Nanobody substitutions against the nitrite reductase small subunit NirD

The nanobody studied here covers a patch of NirD, from Gammaproteobacteria, where largely hydrophobic strand residues and a helical valine lie among loops rich in proline and aspartate. All structures and effects on binding described here come from computation, and none has been measured.

Target sequence: MKARTRWDAVCSVADLVPDSGIAVWTEDGPVAVFYLPDRLPALFAISHTDPFSGSNVLARGITGDLKGEPVVASPLYKQHFSLRSGQCLEDETVQVKVYPVLLDDDQIRLEIPVAQAAVAA

Starting nanobody: QVQLVESGGGVVQPGRSLRLSCAASGFTSNSGYMGWYRQAPGKQRELVAYIDLLIGYPRYADSVKGRFTISRDNSKNTMYLQMNSLKPEDTAVYYCARISLSGEEPDYWGQGTQVTVSS

The two are predicted to dock like this:
Amino acid sequence: MKARTRWDAVCSVADLVPDSGIAVWTEDGPVAVFYLPDRLPALFAISHTDPFSGSNVLARGITGDLKGEPVVASPLYKQHFSLRSGQCLEDETVQVKVYPVLLDDDQIRLEIPVAQAAVAA
Amino acid sequence: QVQLVESGGGVVQPGRSLRLSCAASGFTSNSGYMGWYRQAPGKQRELVAYIDLLIGYPRYADSVKGRFTISRDNSKNTMYLQMNSLKPEDTAVYYCARISLSGEEPDYWGQGTQVTVSS
Repeated sequence: MKARTRWDAVCSVADLVPDSGIAVWTEDGPVAVFYLPDRLPALFAISHTDPFSGSNVLARGITGDLKGEPVVASPLYKQHFSLRSGQCLEDETVQVKVYPVLLDDDQIRLEIPVAQAAVAA
Repeated sequence: QVQLVESGGGVVQPGRSLRLSCAASGFTSNSGYMGWYRQAPGKQRELVAYIDLLIGYPRYADSVKGRFTISRDNSKNTMYLQMNSLKPEDTAVYYCARISLSGEEPDYWGQGTQVTVSS
């Protein structure tokens, strides 16, 4: 049985906020989508949930650059998470989920997992 | 059909200025980046400057900051690169390019225009 994913449209390009995150809801839970116009690529998506507090806050975090790595600092406890890997910089045992993101026909799409079922054909 | 056409290249002395233009046509989306890349003989193509098409915020390579300015005329679908205080190391073929917000590399290129800075 193989893991299944799909590309869901979660918002339009017009909803993006430069140098910041927005929260979107998916079947996999809340996701923070970041738009960093000074980077290539400019779009990143991670779980919106701060793993230390359990609160859905990461889209409101402060974005930054630590030696070329795009990061967000949680607004609650200030841990930094890589926007590429989800890795917490202060605690190597902690990582937030990262979602592939693309822009297609002015829609922001995330690749999210869905419940795995037996393939019918 | 999508096209990017550069103009404005030439031969100039060090310390002088040039203005490059890129006329874009055939695009259906106003999102992404427009940018300038350059390729000097024997070197890999490098990003010089780009501008975000949604908010118009320019970014520059360190080697050109303070000397080059990227801008866009929305009414003419044209992007410009004003190159001041030119140096011999700026000698290259300059390419206009279009880049998706989700991409790292251009999905469309112009044919290029030669800039030569020589005494």

Numbering runs sequentially along each chain rather than by an antibody scheme. At the start, CDR1 lies by target V13 and D106, CDR2 by target P18 and the stretch from Y35 to R39, and CDR3 by target L40 to L43, L102 and L103. Each design makes one substitution in the template, meaning the best nanobody so far, and is compared with it.

Y33→I in CDR1 gives a predicted loss. The tyrosine hydrogen-bonds to the backbone of target P37 and R39 and rests against P37, L40 and A42. Isoleucine has neither its reach nor its hydroxyl, but the variant cannot be placed reliably, so the cause remains open.

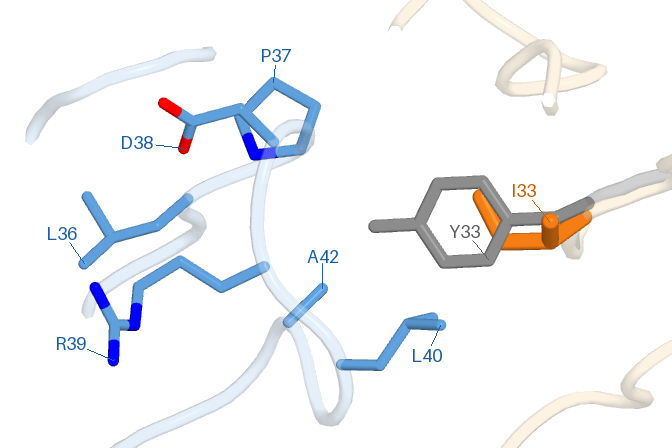
Y33→I overlaid on the template's pose near target P37, R39, L40 and A42, with the old side chain gray, the new one orange and target residues blue. Throughout, dashed lines are the polar contacts of just the one model drawn; the text follows the consensus of the predictions, so the two can differ.

With L54→V in CDR2, computed binding goes down. The leucine lies against target Y35. No dependable structure emerges for valine, which is one carbon shorter and may fail to reach that ring.

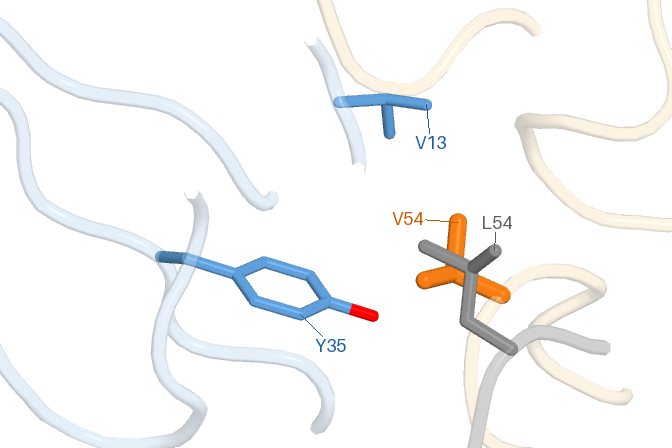
L54→V beside target V13 and Y35.

S31→M in CDR1 is predicted to destabilize the complex. The serine touches target V13 and hydrogen-bonds to target D106. Methionine's contacts are uncertain, but its long side chain may need more room than this spot offers.

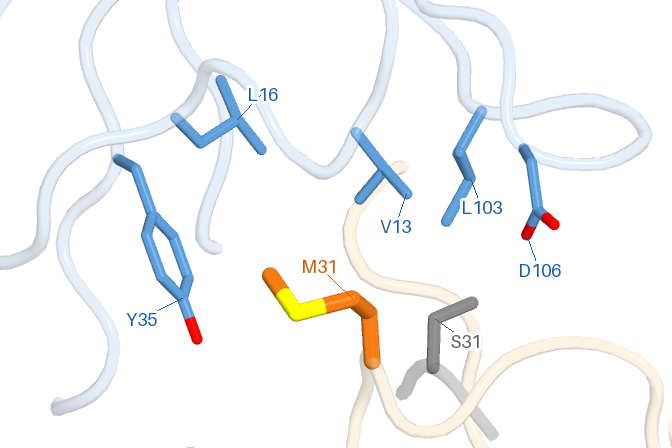
S31→M among target V13, L16, Y35, L103 and D106.

I55→T in CDR2 gives a predicted gain and enters the template. Threonine meets target P18 and P37 as isoleucine does, while elsewhere binder S31 loses its hydrogen bond to target D106. A smaller, more polar residue may suit these loops, though the contacts themselves do not explain the gain.

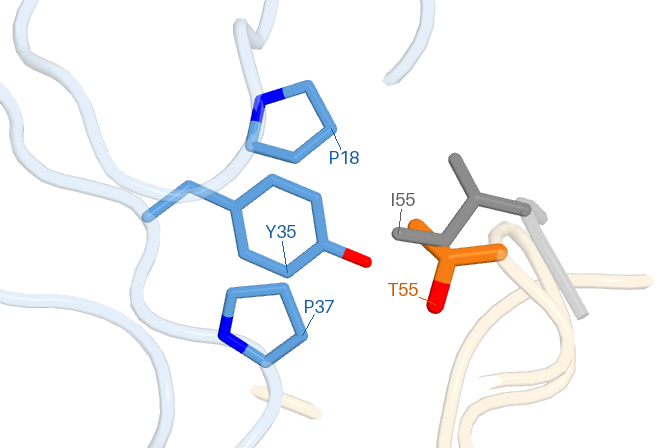
I55→T with target P18, Y35 and P37.

S29→Y in CDR1 brings a large predicted loss. The serine hydrogen-bonds to target D106, and the variant's binding geometry is unresolved. Tyrosine also has a hydroxyl, but holds it beyond a bulky ring, probably too far out to serve the same partner.

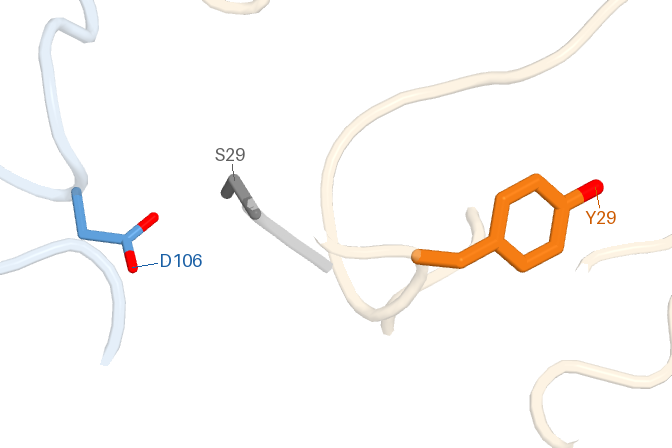
S29→Y superimposed on the template's pose beside target D106.

After Y33→W, computed binding goes down sharply. Tryptophan stays aromatic but lacks the hydroxyl that reaches the backbone of target P37 and R39. Its larger ring system might crowd that loop, although there is no trustworthy model to check this against.

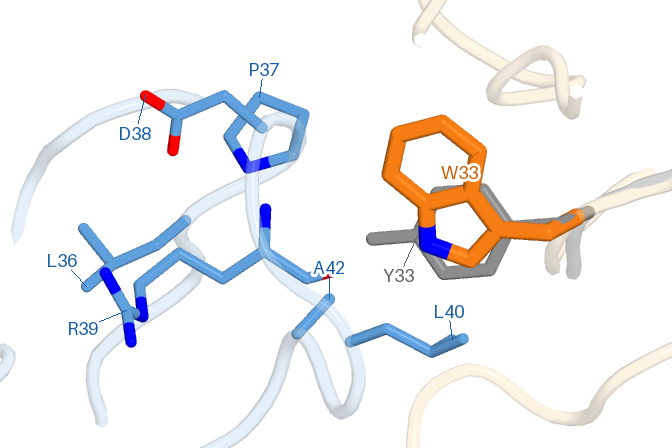
Y33→W next to target L36 through L40 and A42.

G103→V in CDR3 is predicted to destabilize the complex strongly. The glycine only grazes target L40 and P41, and the valine variant has no well-defined placement. Glycine may matter here because it takes little space or permits a backbone turn that a branched residue resists.

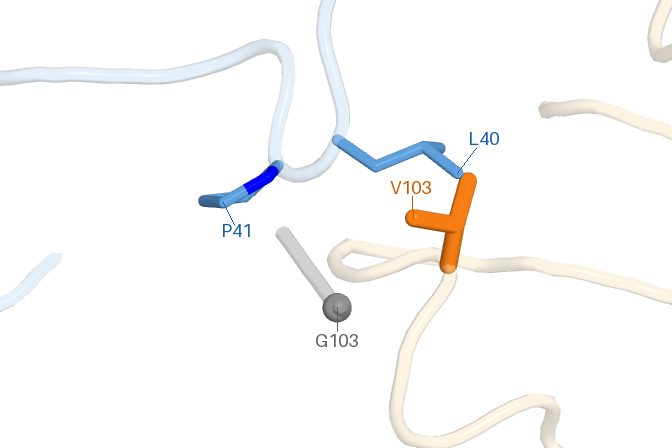
Binder G103→V, overlaid on the template's pose, with target L40 and P41.

E104→V in CDR3 produces a predicted loss. The glutamate lies against target P41, a neighbor that might seem suited to valine, yet the variant settles into no reliable arrangement. A polar or acidic side chain may be preferable at this point in the binder loop.

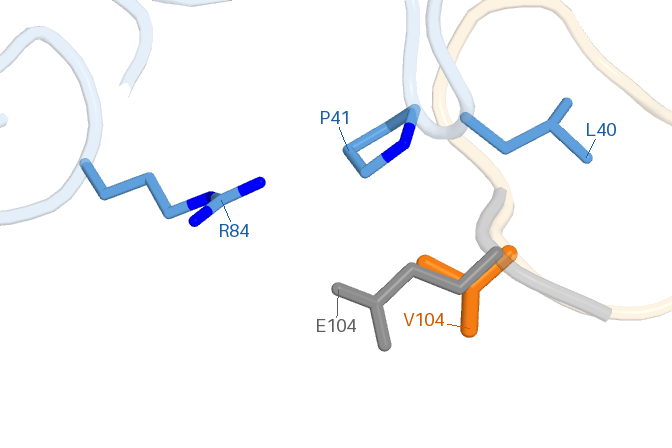
Binder E104→V near target L40, P41 and R84.

Computed binding drops steeply with L101→V in CDR3. The leucine nestles among target Y35, A42, L43 and L103, while its backbone hydrogen-bonds to the backbone of A42 and L43. Where valine would sit is unclear, but it is probably too short to fill this hydrophobic site from the same backbone position.

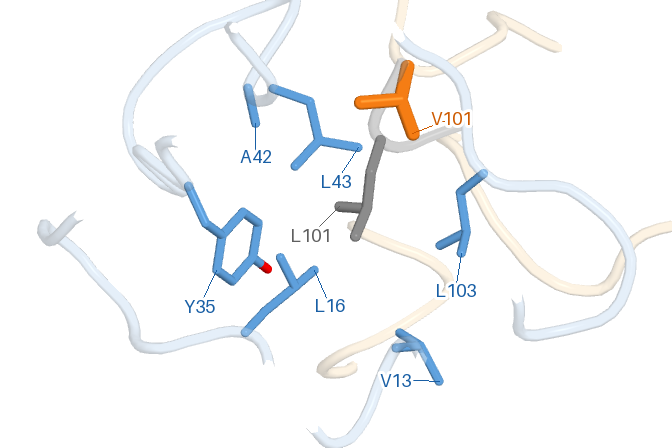
Binder L101→V among target Y35, A42, L43 and L103.

S100→E in CDR3 leads to a large predicted loss. The serine makes only glancing contact with target L103, and the variant cannot be modelled with confidence. One plausible reading is that a long, charged side chain fits poorly beside that hydrophobic strand residue.

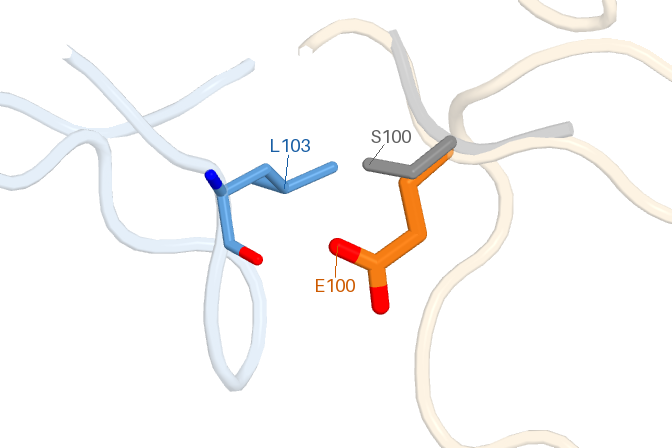
S100→E beside target L103.

D52→G in CDR2 is predicted to destabilize the complex. The aspartate hydrogen-bonds to target Y35 and touches target P37. The new arrangement is uncertain, but glycine has no side chain to do either job, which likely accounts for the result.

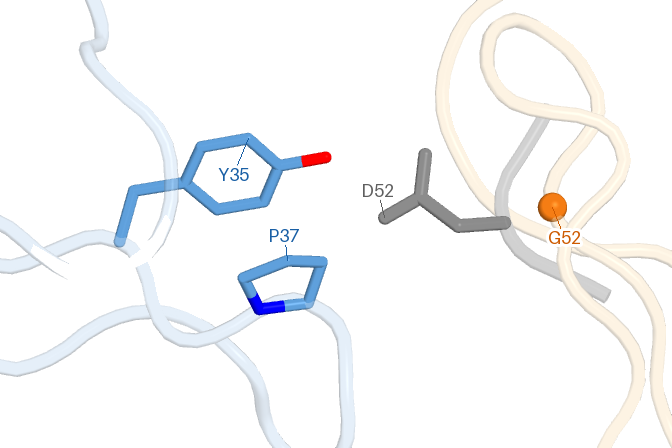
D52→G with target Y35 and P37.

With S31→A, computed binding goes up sharply, and A31 joins T55 in the template. The serine, no longer hydrogen-bonded since the change at position 55, only brushes target V13, L103 and D106, whereas alanine sits against V13. Removing an unsatisfied hydroxyl from a hydrophobic spot probably helps. Together with the methionine result, this suggests a position that needs to be both small and nonpolar.

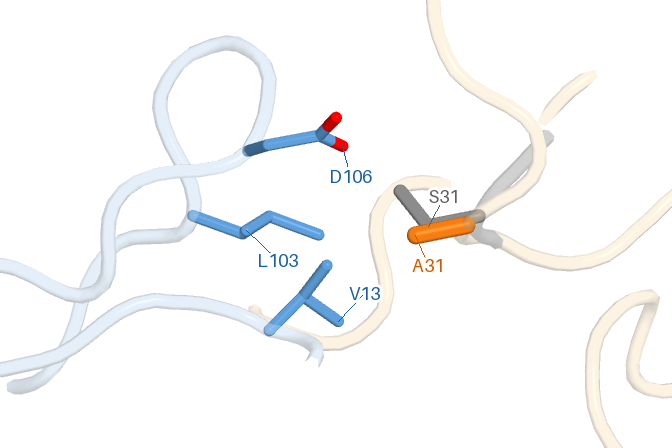
S31→A near target V13, L103 and D106.

D52→N gives a large predicted loss. Asparagine keeps the hydrogen bond to target Y35 but loses contact with target P37, and binder L54 comes away from Y35. As with glycine, the result suggests that aspartate has a particular role, perhaps in seating CDR2, which a hydrogen bond alone does not reproduce.

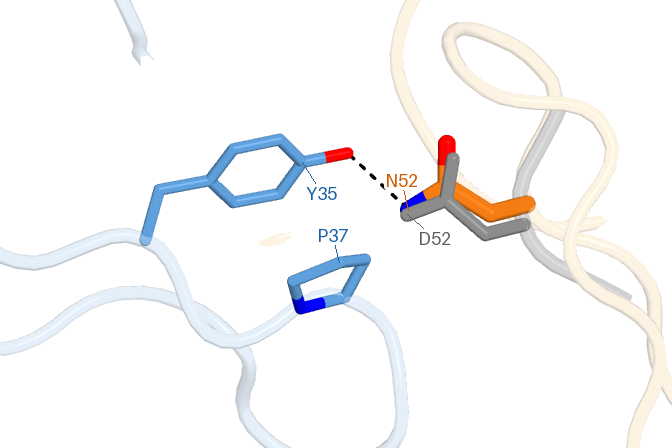
D52→N beside target Y35 and P37.

Y33→T is predicted to stabilize the complex, so the template now carries A31, T33 and T55. Threonine keeps contact with target L40 but gives up the tyrosine's backbone hydrogen bonds and its contacts with target P37 and A42. This thinner set of contacts does not explain the gain. A small polar residue may fit better than isoleucine or tryptophan, although those were tried in earlier templates.

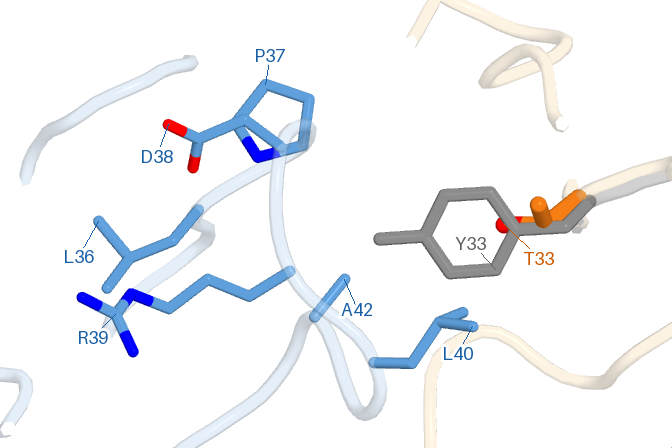
Y33→T with target P37, D38, R39, L40 and A42.

L101→D sends computed binding far down. The variant has no credible placement, but aspartate would bring a charge to the site the leucine fills among target Y35, A42, L43 and L103. Burying a carboxylate is costly, and this result and that of valine together point to a need for both length and hydrophobicity.

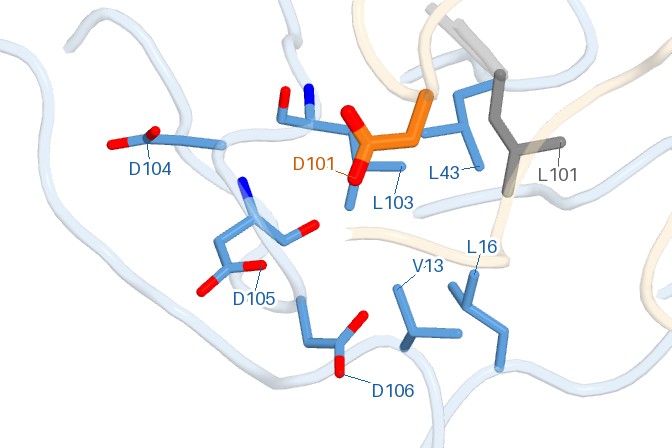
Binder L101→D superimposed on the template's pose, with target V13, L16, L43 and L103 through D106.

S102→V in CDR3 leaves computed binding about level, and the template keeps serine. The serine touches target L102 and hydrogen-bonds to the backbone of target L103. Valine gives up that bond but lies against target L43, V101 and L102, so the added nonpolar contact may roughly repay the loss.

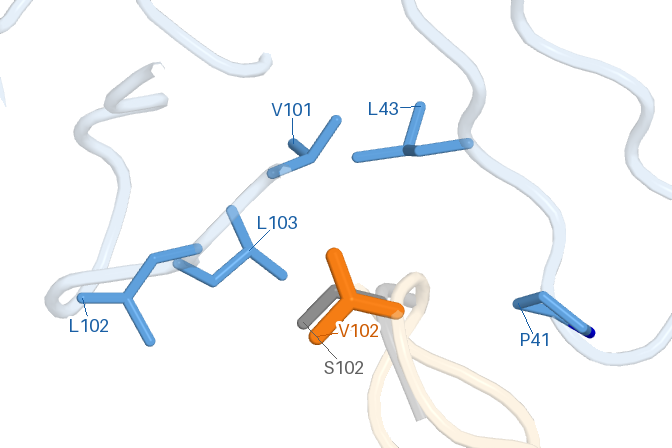
Binder S102→V among target P41, L43, V101, L102 and L103.

S29→E results in a predicted loss. The serine's hydrogen bond to target D106 gives way to one with the backbone of target D105, and the new carboxylate comes close to target D104. Binder A31 also parts from target V13, and binder S102 loses its bond to the target L103 backbone. Charge repulsion and extra length may both unsettle the fit, the latter in keeping with the tyrosine result.

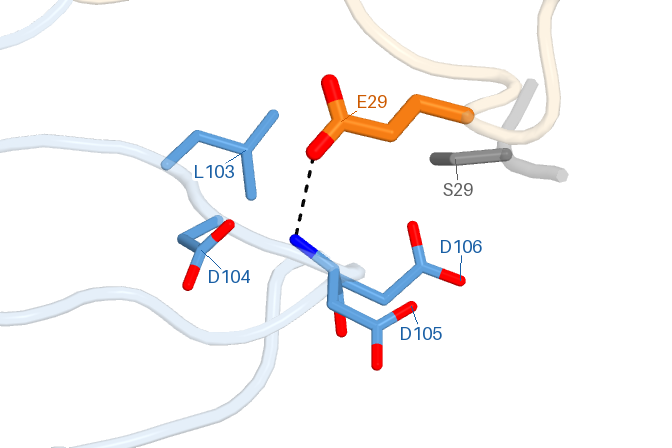
S29→E beside target L103, D104, D105 and D106.

E104→D makes essentially no predicted difference and is not carried forward. The aspartate retains contact with target P41 and adds target L40, while binder Y50 gains contact with target R39. Set beside the loss with valine, this suggests that acidic or polar character matters more here than length.

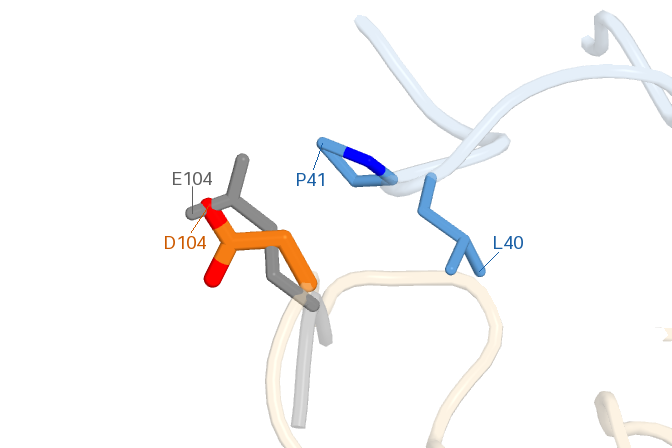
Binder E104→D with target L40 and P41.

T33→P is predicted to destabilize the complex greatly. The threonine rests against target L40, while the proline's contacts cannot be assigned reliably. Proline removes a backbone amide hydrogen and restricts the chain, so it may distort the end of CDR1 despite its modest size.

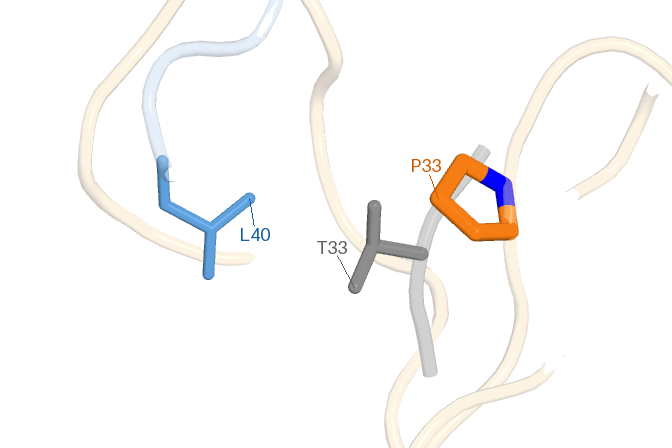
T33→P next to target L40.

The best design of the series combines S31→A, Y33→T and I55→T. It shows a large predicted gain over the starting nanobody, and its interface is modelled with confidence.

Final nanobody: QVQLVESGGGVVQPGRSLRLSCAASGFTSNAGTMGWYRQAPGKQRELVAYIDLLTGYPRYADSVKGRFTISRDNSKNTMYLQMNSLKPEDTAVYYCARISLSGEEPDYWGQGTQVTVSS

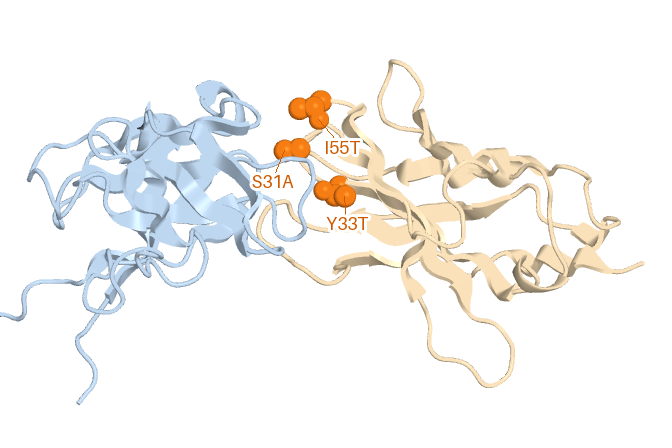
The whole final complex, with the target pale blue, the binder pale orange and the side chains that differ from the start as orange spheres.

Against this face of NirD, the predictions favor a leucine at binder position 101, set among target Y35, A42, L43 and L103 and held by backbone hydrogen bonds. Around target Y35 and P37 they favor aspartate at 52, leucine at 54 and threonine at 55. Even conservative changes at 52, 54 and 101 lower computed binding. In the final model, binder Y50, Y57 and R59 also gather around target D38, binder I99 meets target L40, and binder T28 hydrogen-bonds to target D105, though no substitution tests these positions.

In CDR1 the predictions favor small side chains matched to their neighbors: serine at 29 for target D106, alanine at 31 for target V13, and threonine at 33 beside target L40. CDR3 offers some latitude, with serine or valine at binder 102 and either acidic residue at binder 104 faring about equally.

The predictions disfavor long or bulky residues at binder 29 and 31, isoleucine, tryptophan or proline at 33, and valine in place of binder G103 or E104. They also argue against new negative charge at binder 29, 100 or 101, near the target's acidic loop and hydrophobic strands. Binder S100 and G103 make little contact, yet the larger residue tried at each brings a large predicted loss, so both appear best kept small.